Recognition of CdiI-YPIII by a nanobody

CdiI-YPIII is an immunity protein from Yersinia pseudotuberculosis serotype O:3. The site considered here combines one face of a helix with a neighbouring strand and the loop leading into it.

Target sequence: MNDIVKSAWASVKMNTDFICVDTYSGYRSNQLDPLGVQHLSSPDVSDLDLGEMVKDALSHSRFVLPAPRTDIWIHPEVTFDLDLYDSRRTVERYDEWVKKLMVHYGYKTKRALFKDMKSCDICCNHDAITISPTRHEKLEVWGGTGLKGSDNVILSVDSSPTEIGAGLRLALSRCKG

Starting nanobody: QVQLVESGGGMVQPGGSLRLSCAASGFTFSKAVMSWVRRAPGKGPEWVSVISKDGEVSSYADSVEGRFTISRDNAKNTLYLQMNSLKPEDTALYYCARESLYSLYYTEEYWGQGTQVTVSS

Folding the sequences together gives this model.
């Protein structure tokens, strides 16, 4: 029996100059969705506004596979988008994101952009909003080393934007590396 | 009301050059990061280049690096794209865009009507 639960995703990156909240879409794995939104704000943004950014990013998340399949069970609410799963285009979208940020904030190197950058993953399903801290493992890589499920911030799906913003701040405070 | 009007497109042979212009109004141009975006037939929008508010820093998609130059004249509220060594794959409708913090992909609300560039032998 497959227990794939319909979910929505967002990713958060923060350094000393900005917080960026991006829509992620997928099924089991997920990636930046070019049809979603990117919110870019001062790190000092209010909890209310930060929570609104997260809610908006999640609201644009898509539950998608690359193509229909008949060899396995797939969730009945899934849609399909082959372009989202093209790894070459995913790399191009990421390169664009980096280059735009470097121009916008005046970074001379990728090292300057990614210095002390924290990242959190957000997943929303019918049970909860889960905000997961990460470790800054390599210049451009965030992972879970040294972090446990108990480090996650778990919120009711009915949480107010202020509660979501505060929860994200708490998760960011738990990030390592 | 934000308005962006592109011009300077046309037909050229491979290896040729064109200079695109974009007249901007309805916002403080000198406080905006600006981009060029193109849309080839049957394809979605592709970012081409971005330039900082003061014009001191710019960046380019790998496909055009070394061939295209973005610039701006804040006194004239005008954005430019110098395109050299043009290739058939550069054929597209070219738009200037004010950078949006709402989406990685540009909304048509902040684009002009575009200017057509056609590179063919």
């Amino acid at each position: 029996m497959n227990d794939i639960v319909k979910s929505a995703w967002a990713s958060v990156k923060m350094n000393t100059d900005f917080i960026c909240v991006d829509t992620y879409s997928g099924y089991r794995s997920n990636q930046l969705d070019p049809l979603g939104v990117q919110h870019l704000s001062s790190p000092d943004v209010s909890d209310l506004d930060l929570g609104e950014m997260v809610k908006d990013a999640l609201s644009h998340s898509r539950f998608v596979l690359p193509a229909p399949r008949t060899d396995i069970w797939i969730h009945p609410e899934v849609t399909f988008d082959l372009d989202l799963y093209d790894s070459r285009r995913t790399v191009e979208r990421y390169d664009e994101w980096v280059k735009k940020l470097m121009v916008h904030y005046g970074y001379k190197t990728k090292r300057a952009l990614f210095k002390d950058m924290k990242s959190c993953d957000i997943c929303c399903n019918h049970d909860a909003i889960t905000i997961s801290p990460t470790r800054h493992e390599k210049l451009e890589v965030w992972g879970g080393t040294g972090l446990k499920g108990s480090d996650n911030v778990i919120l009711s799906v009915d949480s107010s934007p202020t509660e979501i913003g505060a929860g994200l701040r708490l998760a960011l405070s738990r990030c390592k590396g | 009301q934000v308005q962006l009007v592109e011009s300077g497109g046309g037909m050229v042979q491979p290896g040729g050059s064109l200079r695109l212009s974009c007249a901007a109004s309805g916002f403080t141009f000198s406080k905006a990061v600006m981009s060029w975006v193109r849309r080839a037939p049957g394809k979605g929008p592709e970012w081409v280049s971005v330039i900082s508010k003061d014009g001191e820093v710019s960046s380019y998609a790998d496909s055009v690096e070394g061939r295209f130059t973005i610039s701006r004249d804040n006194a004239k509220n005008t954005l430019y794209l110098q395109m050299n060594s043009l290739k058939p794959e550069d054929t597209a409708l070219y738009y200037c865009a004010r950078e949006s913090l709402y989406s990685l992909y540009y909304t048509e609300e902040y684009w002009g009507q575009g200017t057509q560039v056609t590179v063919s032998s």

All structures below, and every gain, loss or tie in binding, are computed estimates rather than measurements. Residues are numbered sequentially along each chain, not by an antibody scheme.

At the start, the nanobody's framework W47 lay across target E96, K99 and K100, while its V33 met target H104 and its V50 met target V103. Binder D62 and E99 formed salt bridges with target K99 and K100, respectively. The CDR3 loop also reached target P34 and Q38.

In trial 1, once S59Q/Y105I was introduced, the nanobody became a weaker binder in the prediction. In CDR2, glutamine kept serine's contact with target K99 and added V103. In CDR3, isoleucine exchanged tyrosine's contact with target P34 for G36, V37 and Q38. The wider contact did not explain the loss, and the starting design remained the current lead.

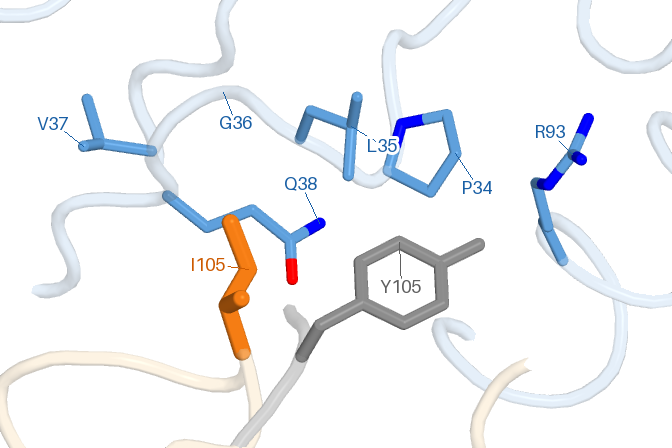
Y105I, with the old side chain gray, the new one orange, and target residues including P34, G36, V37 and Q38 blue. Here and below, any dashes link polar atoms that lie close in one sampled model; a bond that most other predictions lack is treated as absent in the text.

In trial 2, S103R appeared to leave predicted affinity higher. Serine at this CDR3 position had only grazed target Q38, whereas arginine formed a backbone-to-backbone hydrogen bond with it. Since that bond uses no side-chain atoms, arginine may have helped indirectly, by settling the loop against the strand. This variant became the current lead.

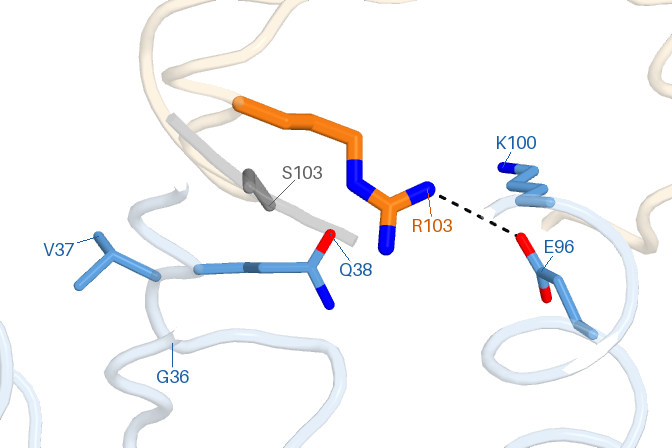
S103R beside target G36, V37, Q38, E96 and K100.

Trial 3, L104F, gave predicted parity with the current lead. The CDR3 leucine had brushed target G36 and V37, while phenylalanine rested against Q38, E96, W97 and K100. An aromatic ring offers a broad packing surface, but this brought no evident benefit, and the mutation was not kept.

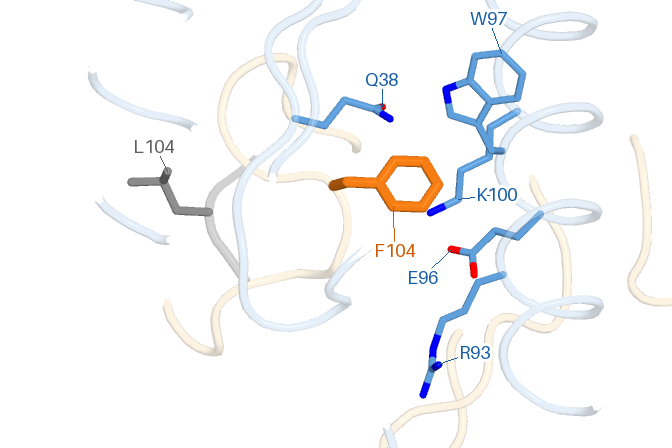
L104F near target Q38, E96, W97 and K100, with the old binder laid onto the new pose.

The L104T/Y106S variant of trial 4 was predicted to bind about as well as the current lead. Threonine replaced leucine's glancing contacts with packing and hydrogen bonds to target Q38. Further along CDR3, serine traded tyrosine's faint contact with target L35 for one with G36. The new bonds may only have repaid the cost of displacing water, and neither mutation was retained.

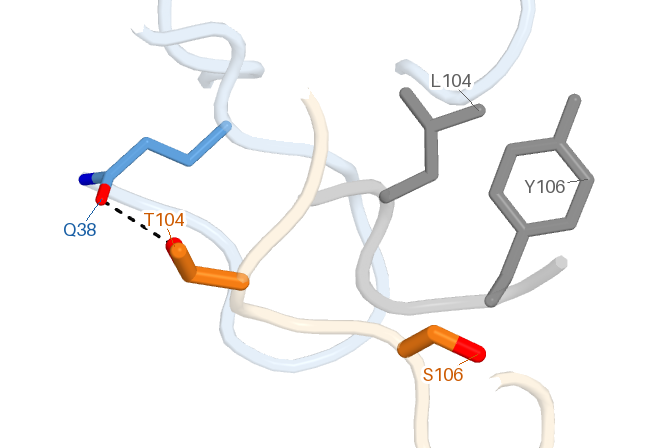
L104T/Y106S near target Q38, with the old binder overlaid on the new pose.

Carrying A32S/R103S/L104F/Y106T in trial 5, the binder formed a weaker modelled interaction than the current lead. Its CDR1 residue 32 made no steady contact in either form. Phenylalanine engaged target Q38, L40 and K100, and threonine engaged P34, L35 and G36, but binder E99 lost its packing against target K100. The restored serine kept the backbone bond to target Q38, so that bond was no guarantee of a favorable result. The set was dropped, with no single mutation identifiable as the cause.

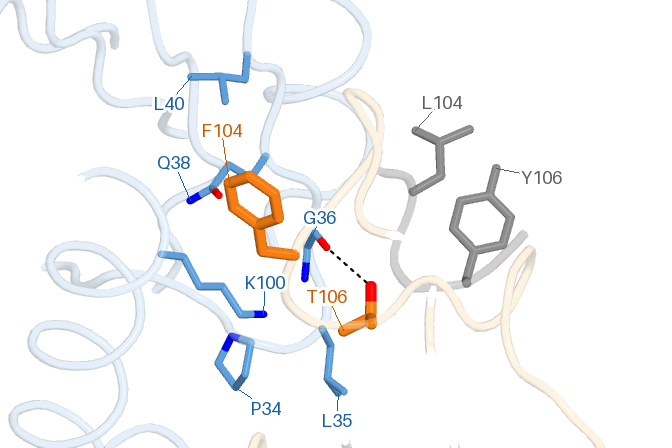
L104F/Y106T among target P34, L35, G36, Q38, L40 and K100, with the old binder laid onto the new pose.

With R103N engineered into the binder in trial 6, the target was expected to find it a looser partner. Asparagine bonded to the backbone of target G36 instead of Q38, and binder L101 lost its packing against target L40. The shorter, neutral side chain may have supported the loop less well, and arginine stayed.

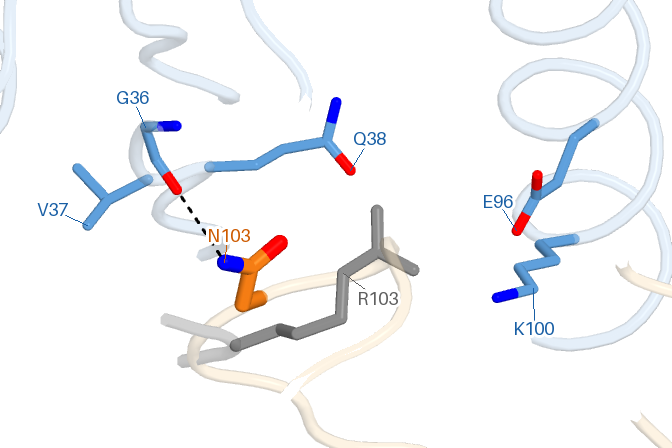
R103N beside target G36, V37 and Q38.

Once E56K/Y102K was introduced in trial 7, predicted binding became neither tighter nor weaker. The CDR2 charge reversal involved no steady target contact before or after. In CDR3, tyrosine had lain against target H39, whereas lysine only skimmed Q38, H39 and L40. New contacts from binder R103 to target G36 and V37 may have compensated. The pair was not adopted.

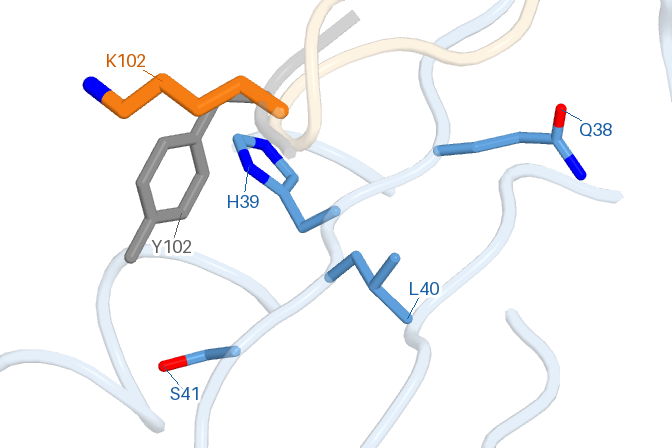
Y102K beside target Q38, H39, L40 and S41.

In trial 8, Y102K/Y106G seemed to leave computed affinity where it was. Lysine again gave up the packing against target H39, and glycine lightly touched target E96 in place of L35. The pose shifted, and binder L104 gained a backbone hydrogen bond to target Q38. Neither ring appeared essential, but the current lead was unchanged.

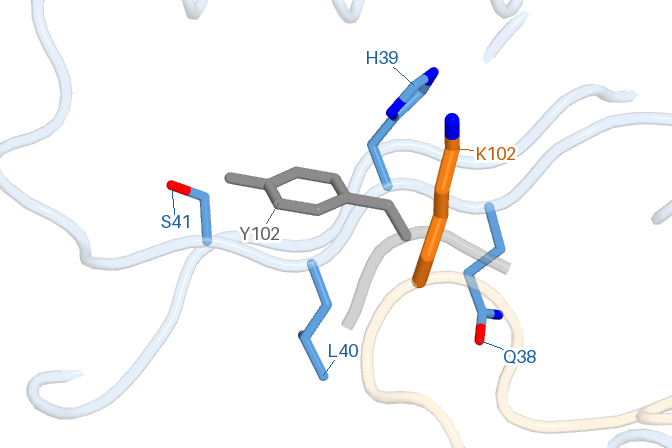
Y102K with target residues Q38 through S41.

Trial 9, Y102K alone, yielded parity in predicted affinity. A backbone hydrogen bond to target H39 replaced the ring's packing there. Binder R103 gained a salt bridge to target D56, while binder L101 stopped packing against target L40. These changes may have cancelled out, and the variant was set aside.

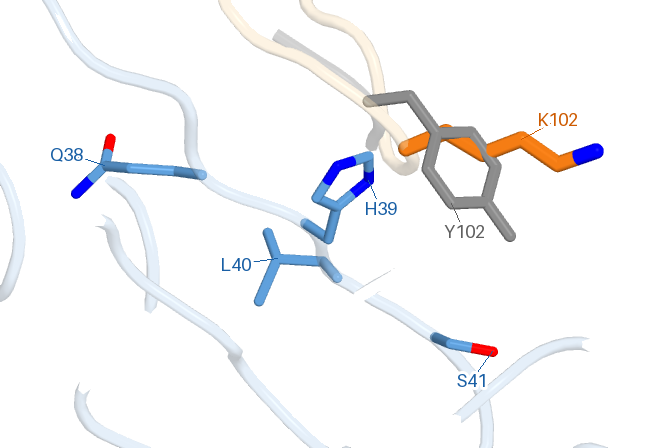
Y102K near target Q38, H39, L40 and S41.

The Y106G variant of trial 10 was modelled to bind about as well as the current lead. Removing the ring sacrificed only a marginal contact with target L35, which may explain the tolerance. In a shifted pose, binder R103 reached target V37 and H60, while binder S59 lost its packing against target K99. Glycine was not carried forward.

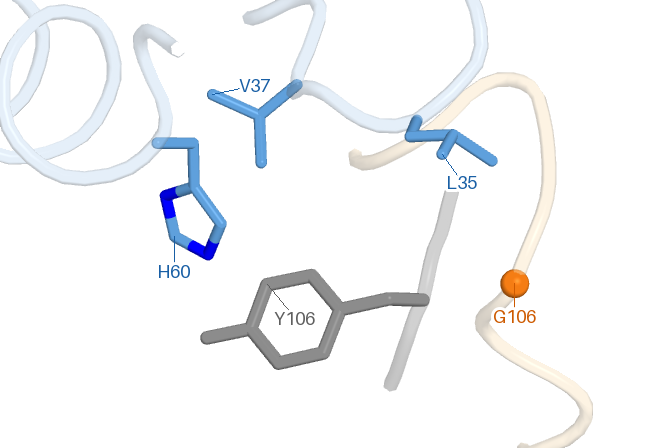
Y106G with target L35, V37 and H60.

Carrying V50I in trial 11, the binder matched the current lead in computed binding strength. The CDR2 valine had met target V103, and isoleucine, one carbon larger, also reached K100. However, the pose shifted and binder E99 no longer packed against that lysine, suggesting an exchange of contacts with no net benefit. Valine was retained.

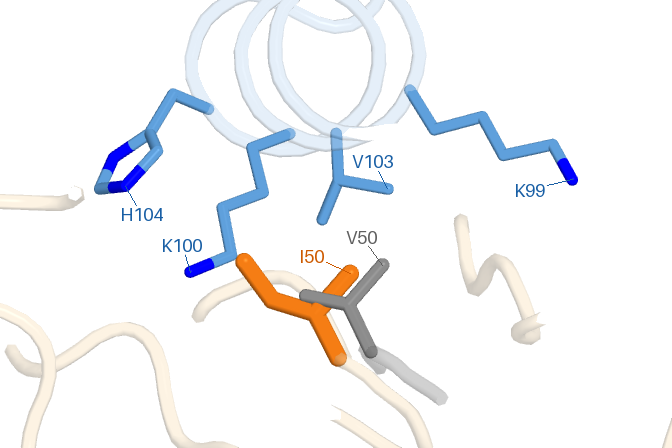
V50I beside target K99, K100, V103 and H104.

With R103Q built in for trial 12, the nanobody was predicted to be a looser partner. Glutamine lay against target V37 but lacked the backbone bond to Q38. Serine, asparagine and glutamine had now all fared worse than arginine, suggesting that its reach or positive charge mattered. The current lead stood.

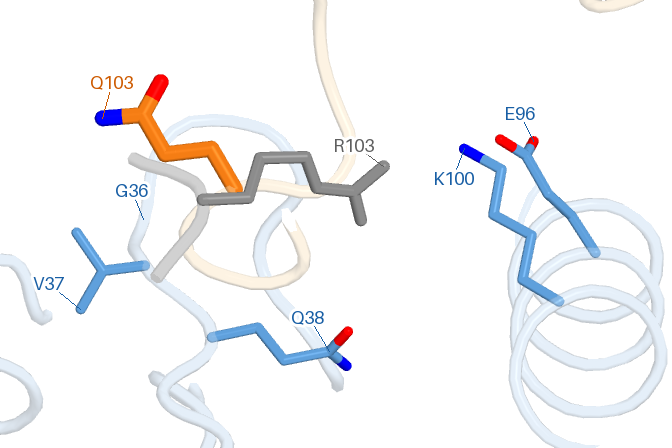
R103Q near target G36, V37 and Q38.

Once Y106T was introduced in trial 13, modelled binding became weaker. Tyrosine's slight contact with target L35 vanished, the pose shifted, and binder L101 lost its packing against target L40. Because glycine had been tolerated, the missing ring was an unlikely cause. Threonine, which branches close to the backbone, may instead have constrained the loop. It was discarded.

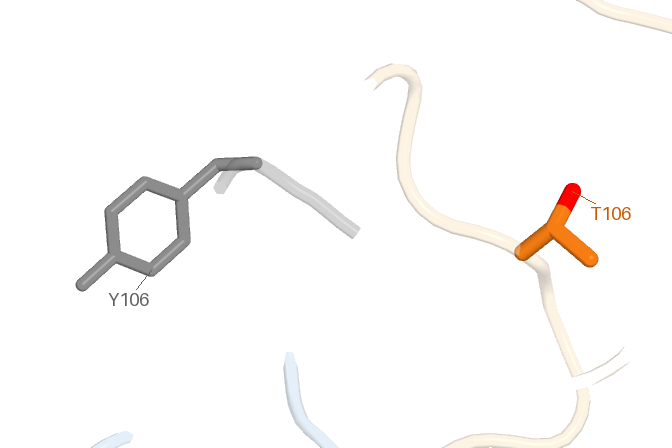
Y106T, with the old binder laid onto the new pose and no target residue near enough to draw.

In trial 14, S52L/Y102Q/Y105V/Y106H appeared to leave predicted affinity unchanged. Binder positions 52, 102 and 106, formerly near target V103, H39 and L35, now had no steady partners. Valine met target S87, T90 and V91, where tyrosine had met P34. This was a different pose, so it revealed little about individual mutations, and none was kept.

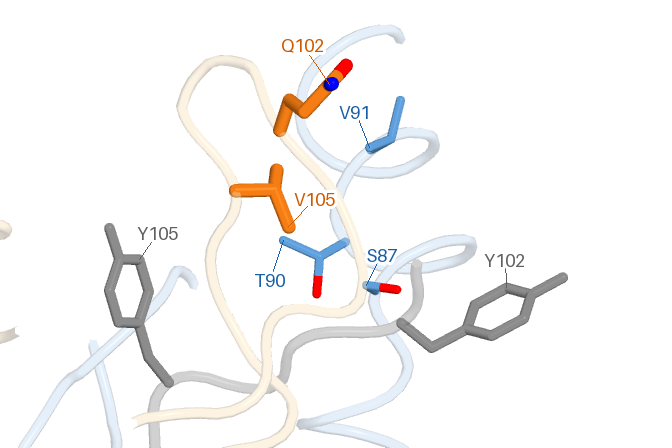
Y102Q/Y105V with target S87, T90 and V91, the old binder overlaid on the new pose.

Trial 15, S59Y, produced a loss in predicted affinity. Serine had rested against target K99, and tyrosine added M102, V103 and a hydrogen bond to the backbone of Y107. Yet the pose shifted and binder L101 lost its packing against target L40. Together with trial 1, this suggested that bulk here could disturb the wider fit despite adding local contacts. Serine stayed.

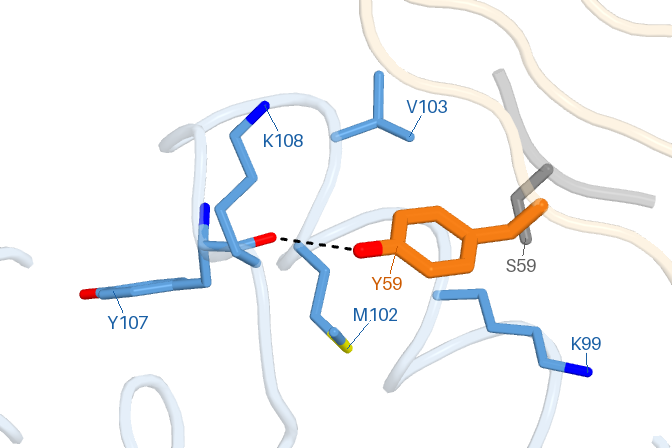
S59Y among target K99, M102, V103, Y107 and K108.

The E56S/Y102K variant of trial 16 was predicted to bind slightly better. Binder residue 56 still had no steady contact, and lysine merely brushed target Q38 where tyrosine had packed against H39, so the contacts did not explain the gain. Y102K alone had been neutral, which pointed to E56S or the combination. The variant became the current lead.

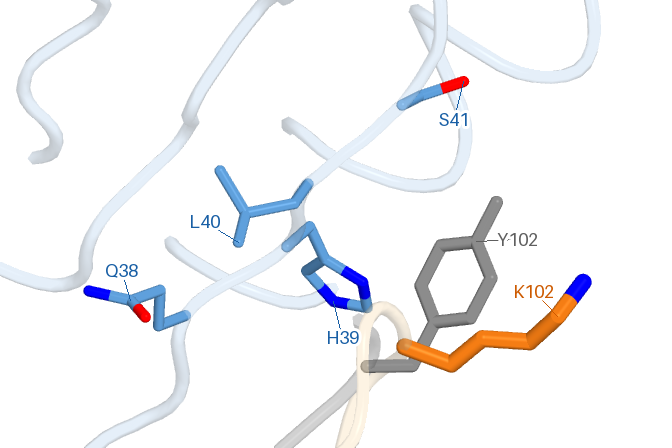
Y102K alongside target Q38, H39, L40 and S41.

Carrying V57I/S100D/L104F/Y106N in trial 17, the binder formed a slightly stronger predicted interaction than the current lead. In CDR2, isoleucine turned valine's light touch on target V103 into packing against V103 and G106. Binder residue 100 remained without steady contact, and phenylalanine grazed target Q38 instead of V37. Asparagine only brushed target G36, surrendering the hydrogen bonds to target E96 and K100 that tyrosine had made in the current lead. The added nonpolar packing was a plausible contributor, though no variant isolated it. All four mutations were kept.

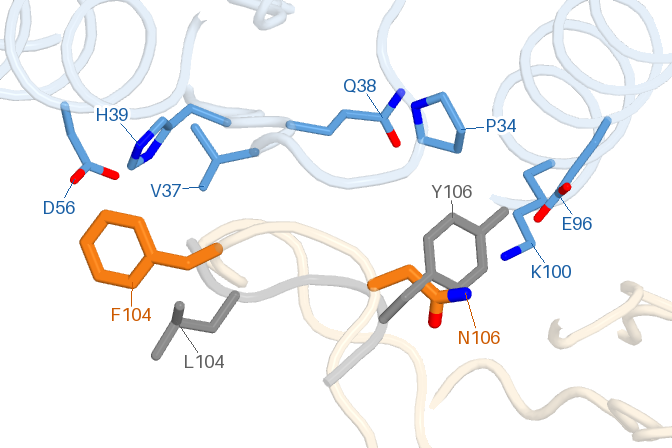
L104F/Y106N with target residues including V37, Q38, E96 and K100.

The best design overall was therefore E56S/V57I/S100D/Y102K/S103R/L104F/Y106N. It was predicted to bind far better than the start, although confidence in its modelled interface was only moderate.

Final sequence: QVQLVESGGGMVQPGGSLRLSCAASGFTFSKAVMSWVRRAPGKGPEWVSVISKDGSISSYADSVEGRFTISRDNAKNTLYLQMNSLKPEDTALYYCAREDLKRFYNTEEYWGQGTQVTVSS

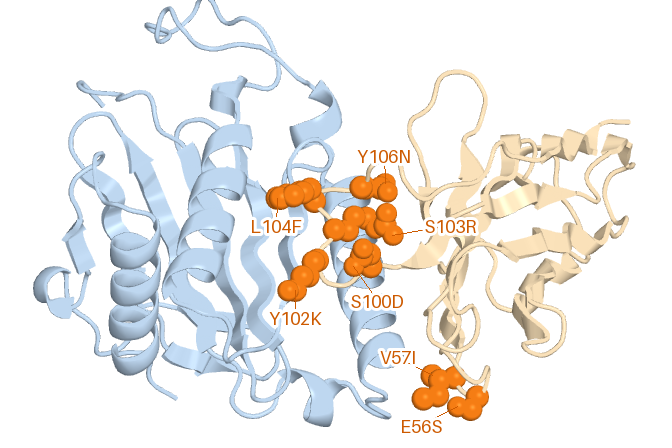
The final complex, with the target pale blue, the binder pale orange and the mutated side chains as orange spheres.

The predictions favored a binder that covered the target helix with nonpolar groups and paired its lysines with acids. Binder W47 spanned target E96, K99 and K100, binder V50 and I57 met target V103, and binder V33 and L101 met target H104. Binder D62 and E99 supplied the salt bridges, and the backbone of binder Y60 also held target K99. At the strand, binder L101 packed against target L40 and paired with its backbone, while binder Y105 covered target V37.

Within the binder, the predictions also favored a small serine at 59 and arginine at 103, although that arginine was not among the final model's steady contacts. Positions 102 and 104 tolerated varied side chains. The things to avoid were bulk at 59, neutral polar replacements at 103 and threonine at 106, and extra local contacts alone were a poor guide to predicted affinity.